# Recognizing a helical surface on POP5

The site on ribonuclease P/MRP protein subunit POP5 of Diaphorina citri posed a problem of mixed chemistry. Its helices displayed aliphatic and aromatic side chains close to lysines, arginines and glutamines, so a partner had to cover nonpolar surface without stranding polar groups away from water. The starting binder was a 64-residue miniprotein that laid two helices across this site.

Target sequence: MVRFKNRYVTIQINPEDESLCNQLVDIKSHHVYQAIRYTIKAVHGDFGLACIQNIIAVKYLNPKTRIAFIRVPFGPHKLLTSVLPLIKKVDKLPVKLSILYVSATISQCFKFVRDYQRRHLEELWSLLPPGEQEQVRRIVLNLNIDDKFAHHLNK

Starting binder sequence: DDEDIEEIARRFIRMIRAFGILIQKAGKDPEAREKIEKQFDKYKDFYIDMMKLMKEEEEEEDDQ

All structures and all changes in binding came from computation, not from measurement. Each variant was made from, and compared with, the best design so far, called the reference.

## 1. Leu22 to Phe and Tyr43 to Asn

Carrying Leu22 to Phe and Tyr43 to Asn, the complex was predicted to be less stable than the starting one. On the binder's first helix, Leu22 had rested against target Leu121, Trp125, Leu128 and Val136. On its second, Tyr43 had touched target Gln117 and hydrogen-bonded to His120. The variant could not be placed reliably, and this comparison alone could not apportion the loss.

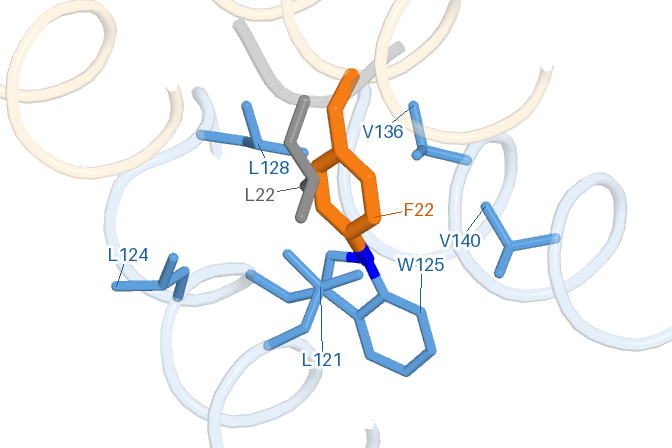
Binder Leu22 to Phe is shown with the old side chain gray, the new one orange and target residues, including Leu121, Trp125 and Val136, blue. Each close-up shows one of several predicted models, with close polar atoms joined by dashes; the text goes by what most predictions agree on, which may be fewer bonds.

## 2. Leu22 to Phe

The Leu22 to Phe variant was set against the same reference, and its predicted binding was inferior. Again no dependable arrangement emerged, so this mutation was harmful by itself. Phenylalanine is as suited to nonpolar surroundings as leucine, which suggested that the ring's size or shape was at fault. The starting design remained the reference.

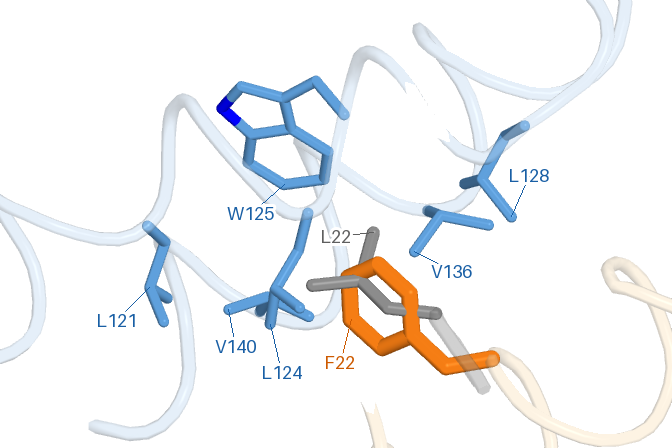
Binder Leu22 to Phe is shown among target Leu121, Leu124, Trp125, Leu128, Val136 and Val140.

## 3. Lys25 to Arg and Phe46 to Leu

Lys25 to Arg was modelled with Phe46 to Leu, and the pair appeared to enhance binding. On the first helix, Arg25 kept the lysine's contacts with target Leu128 and Val136, although in this model it lacked the salt bridge to Glu132 and hydrogen bond to Gln135. On the second, Phe46 had spanned target Tyr60, Asn62, Thr65, Phe110, Val113 and Gln117, whereas leucine met only Phe110 and Val113.

Elsewhere, hydrogen bonds formed from the binder's Ile8 backbone to target Arg114, and from binder Arg14 to the target's Leu143 backbone. The binder may have seated better overall, but neither mutation could be credited alone. Both were carried forward.

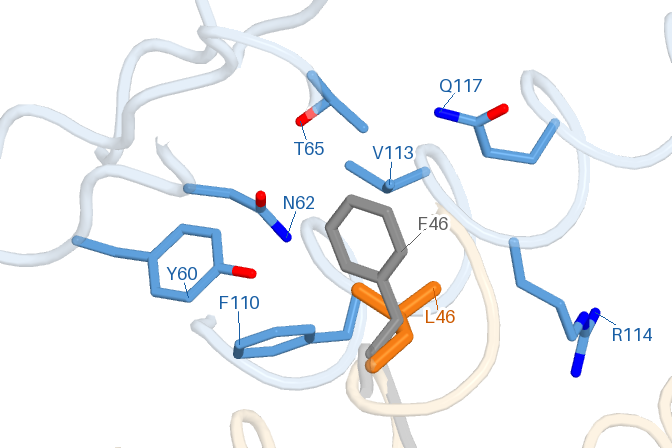
Binder Phe46 to Leu is shown with target residues including Tyr60, Phe110, Val113 and Gln117.

## 4. Ile8 to Val and Leu53 to Arg

Where Ile8 to Val and Leu53 to Arg were made, predicted affinity slipped. Binder Ile8, on the first helix, had lain against target Ser107 and Lys111, but the shorter valine only grazed Arg114. On the second helix, Arg53 retained leucine's contacts with target Ile106 and Phe110 and lost that with Lys59. The binder also shifted on the target. Lost nonpolar bulk or added positive charge near a lysine could have been responsible, and neither mutation was kept.

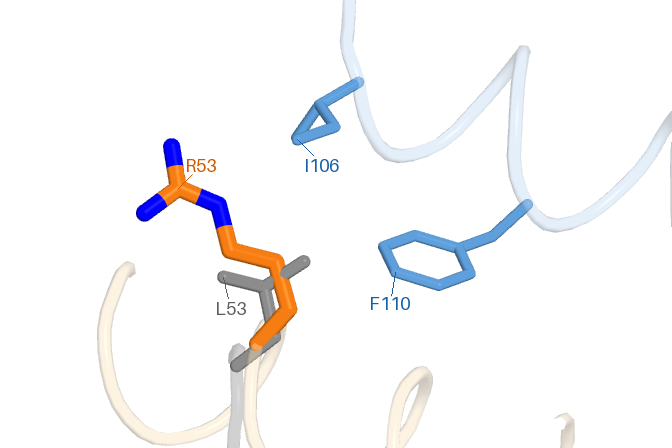
Binder Leu53 to Arg is shown beside target Ile106 and Phe110, with the old binder laid onto the new pose.

## 5. Tyr43 to Asn

With Tyr43 to Asn in place, the binder was predicted to outperform the reference. Both side chains lay against target Gln117, so the local contact did not explain the gain. Elsewhere, binder Phe19 reached target His120, binder Leu46 reached target Gln117, and binder Arg14 hydrogen-bonded to the target's Asn144 backbone, although binder Asp41 lost its salt bridge to target Lys64. The smaller amide perhaps let its neighbours settle. A mutation first seen in a losing pair thus joined the reference.

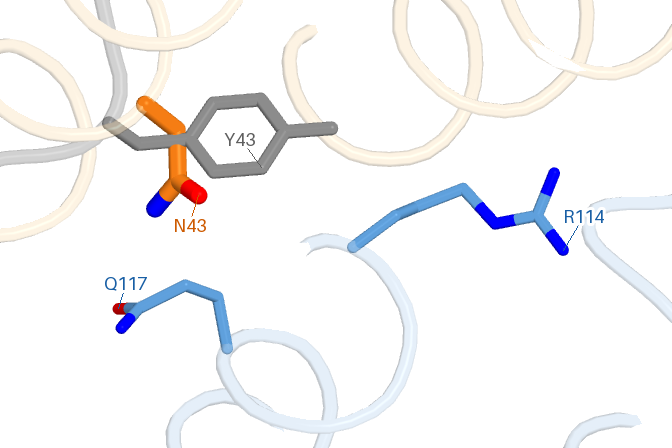
Binder Tyr43 to Asn is shown beside target Arg114 and Gln117.

## 6. Leu46 to Ala and Glu57 to Lys

With Leu46 to Ala and Glu57 to Lys introduced, computed affinity held about steady. Alanine only brushed target Tyr60, Val113 and Gln117, which leucine had covered. Farther along the second helix, Lys57 found no lasting partner, whereas glutamate had hydrogen-bonded to target Tyr8 and touched Ile106. New contacts, including a hydrogen bond from binder Asp49 to target Asn62, may have compensated. The reference was unchanged.

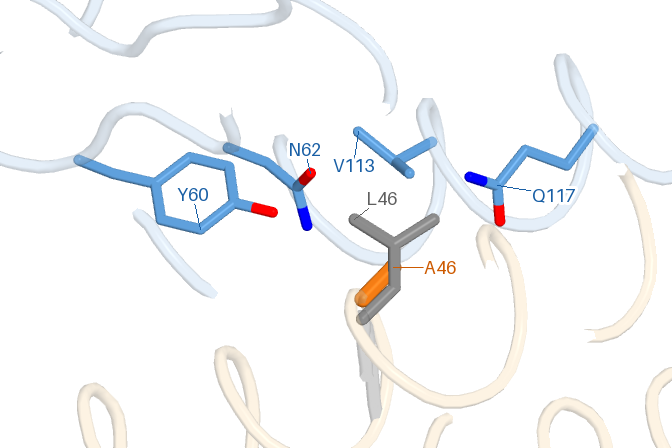
Binder Leu46 to Ala is shown with target Tyr60, Asn62, Val113 and Gln117.

## 7. Met50 to Trp

Carrying Met50 to Trp, the modelled complex appeared far less stable than the reference. Met50, on the binder's second helix, had lain against target Phe110, and the variant had no trustworthy placement. A flexible methionine can mould itself to an aromatic ring, whereas the rigid indole probably needed more room than was available. The mutation was discarded.

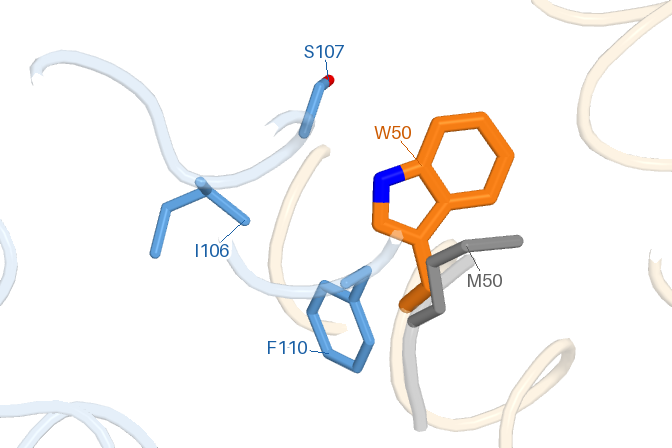
Binder Met50 to Trp is shown near target Ile106, Ser107 and Phe110.

## 8. Met54 to Ile

The Met54 to Ile variant was set against the reference, and its predicted binding was essentially indistinguishable. One turn beyond binder Met50, Met54 had touched target Ile106, Ser107 and Phe110, while isoleucine reached only Ser107. A salt bridge appeared between binder Arg11 and target Asp147. The lost packing seemed either minor or offset, and methionine stayed.

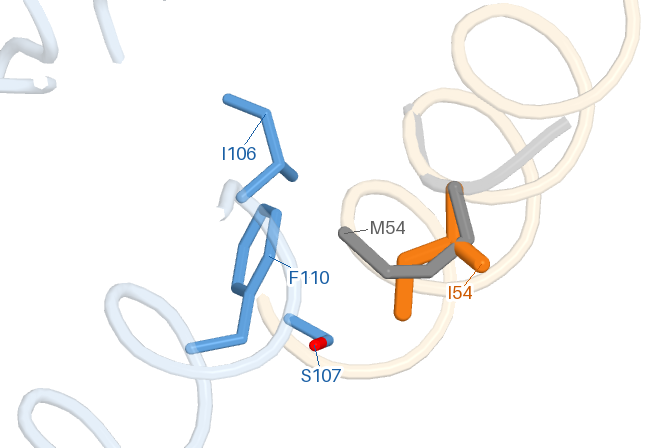
Binder Met54 to Ile is shown near target Ile106, Ser107 and Phe110.

## 9. Leu22 to Arg

The mutation modelled here was Leu22 to Arg, and it appeared to impair binding severely. In the reference, the leucine sat among target Leu121, Leu124, Trp125 and Leu128. The variant's position was uncertain, but those nonpolar neighbours would probably offer a charged group little in return for the water it shed. Leucine was retained.

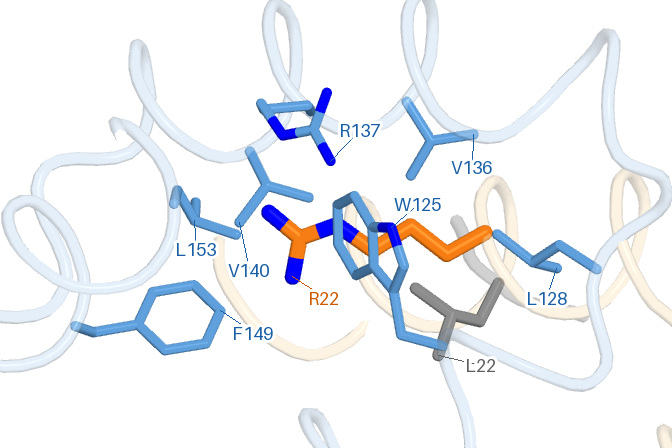
Binder Leu22 to Arg, laid onto the earlier design's pose, is shown with target residues including Trp125, Leu128, Val136 and Arg137.

## 10. Leu22 to Glu and Glu60 to Asp

Where Leu22 to Glu and Glu60 to Asp were made, predicted affinity dropped steeply. The first mutation again put charge opposite the target's nonpolar patch. The second shortened a side chain, late in the second helix, that had formed salt bridges with target Lys59 and Arg71. No reliable structure resulted, and although the other replacements of Leu22 cast suspicion on that position, the two effects were not separated. Both mutations were dropped.

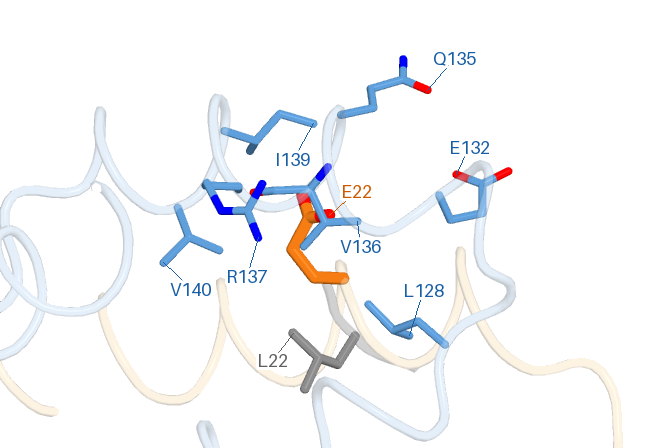
Binder Leu22 to Glu, laid onto the earlier design's pose, is shown with target residues including Leu128, Glu132, Val136 and Val140.

## 11. Glu3 to Thr

With Glu3 to Thr in place, the binder was predicted to underperform the reference by a wide margin. From the binder's N-terminal loop, Glu3 had formed salt bridges with target Lys111 and Arg114. Threonine is short and neutral, and the variant could not be positioned with confidence. This charge pairing therefore seemed important despite its peripheral location, and glutamate stayed.

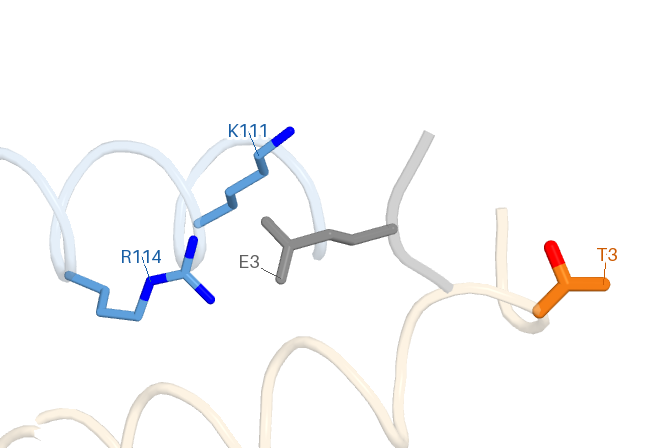
Binder Glu3 to Thr, laid onto the earlier design's pose, is shown with target Lys111 and Arg114.

## 12. Glu3 to Ala and Arg25 to Lys

With Glu3 to Ala and Arg25 to Lys introduced, computed affinity fell sharply. Alanine removed the carboxylate that had paired with target Lys111 and Arg114. Binder Arg25, in the current reference, had formed a salt bridge with target Glu132 and a hydrogen bond with Gln135. The variant gave no dependable geometry, but lysine had made those same bonds in the starting design, so loss of Glu3 was the likelier cause. Neither mutation was kept.

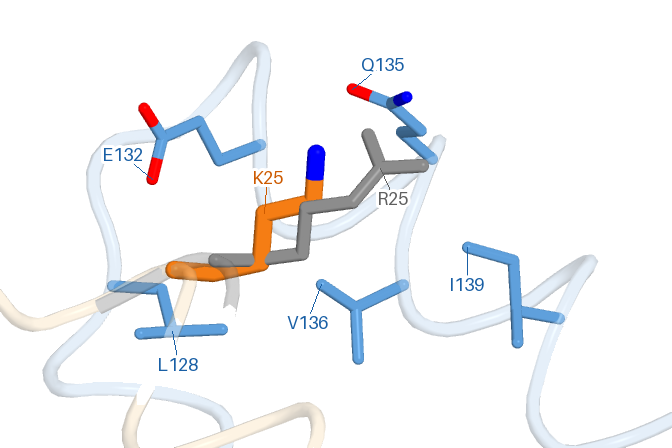
Binder Arg25 to Lys is shown with target Leu128, Glu132, Gln135, Val136 and Ile139.

## 13. Lys42 to Ala

Carrying Lys42 to Ala, the complex was predicted to be more stable than the reference. Lys42, on the binder's second helix, had lain against target Lys64 and Thr65. Alanine still touched Lys64 but brought no positive charge, which plausibly relieved repulsion. Binder Asn43 gained a hydrogen bond to target Gln117 and binder Arg11 a salt bridge to target Asp147, while some hydrogen bonds involving backbone were lost. This variant became the reference.

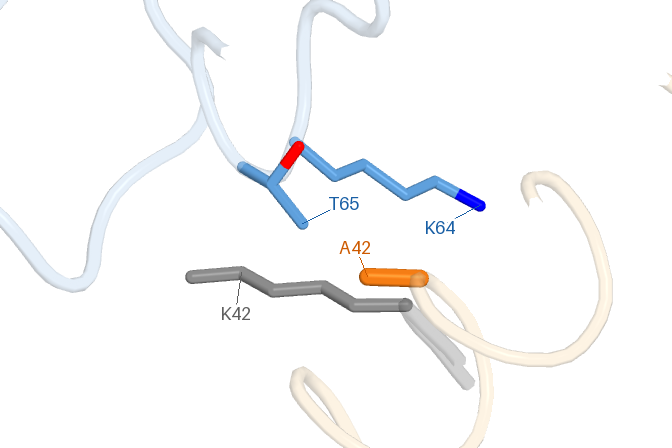
Binder Lys42 to Ala is shown beside target Lys64 and Thr65.

## 14. Ile8 to Leu

The Ile8 to Leu variant was compared with the new reference, and its computed binding was inferior. Leucine kept the contacts with target Ser107 and Lys111 and added Phe110. However, binder Glu3 lost its salt bridge to target Lys111, and binder Asn43 its hydrogen bond to target Gln117. The extra packing apparently did not repay these polar losses, and isoleucine stayed.

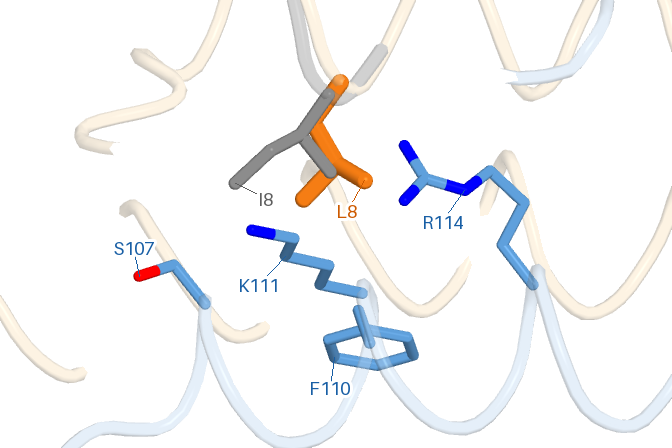
Binder Ile8 to Leu is shown with target Ser107, Phe110, Lys111 and Arg114.

## 15. Phe12 to His and Met54 to Ile

Phe12 to His was modelled with Met54 to Ile, and together they appeared to impair binding greatly. On the first helix, histidine lay against target Arg114 as phenylalanine had, while binder Ile54 touched target Ile106 as well as Ser107. Binder Arg11 and Asn43 lost their respective bonds to target Asp147 and Gln117. Because Met54 to Ile had been neutral in an earlier reference, histidine was the stronger suspect, perhaps because its ring is a poorer partner for a cation. The pair was rejected.

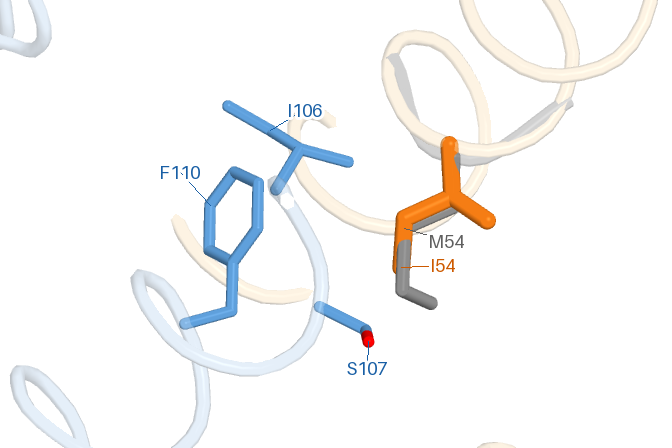
Binder Met54 to Ile is shown with target Ile106, Ser107 and Phe110.

## 16. Ala18 to Leu and Asp45 to Ser

Where Ala18 to Leu and Asp45 to Ser were made, predicted affinity climbed. On the first helix, Leu18 met target Leu121 and Val140 as alanine had, presumably filling the space more completely. On the second, Ser45 exchanged aspartate's salt bridge with target Lys64 for a hydrogen bond to Asn62. Their separate contributions were unknown, and both were carried forward.

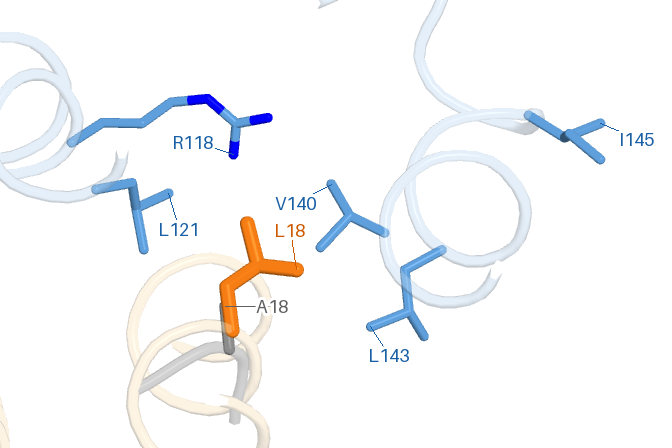
Binder Ala18 to Leu is shown among target Arg118, Leu121, Val140, Leu143 and Ile145.

## The resulting design and the preferences of the site

Variant 16 was the best design overall, with a confidently modelled interface and far better predicted binding than the start. It carried Ala18 to Leu, Lys25 to Arg, Lys42 to Ala, Tyr43 to Asn, Asp45 to Ser and Phe46 to Leu.

Final binder sequence: DDEDIEEIARRFIRMIRLFGILIQRAGKDPEAREKIEKQFDANKSLYIDMMKLMKEEEEEEDDQ

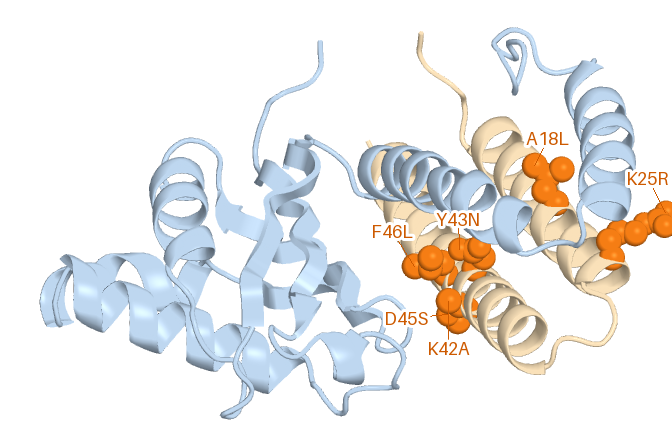
The whole final complex is shown with the target pale blue, the binder pale orange and side chains that differ from the start as orange spheres.

Against the target's nonpolar patch around Leu121, Trp125 and Val136, the predictions favored leucine at binder position 22 over aromatic or charged replacements. Against target Lys111 and Arg114, they favored glutamate at binder position 3, isoleucine at 8 and probably phenylalanine at 12. Along the binder's second helix, they favored alanine at 42 beside target Lys64, a small amide at 43 beside target Gln117, and flexible methionine at 50 against target Phe110. Binder Leu18, Arg25, Ser45 and Leu46 were supported only as members of pairs, while position 54 tolerated isoleucine.

The changes to avoid, according to the predictions, were large rings at binder positions 22 and 50, charge facing the nonpolar patch, a lysine at binder position 42, and loss of the acidic side chain that paired with the target's Lys111 and Arg114.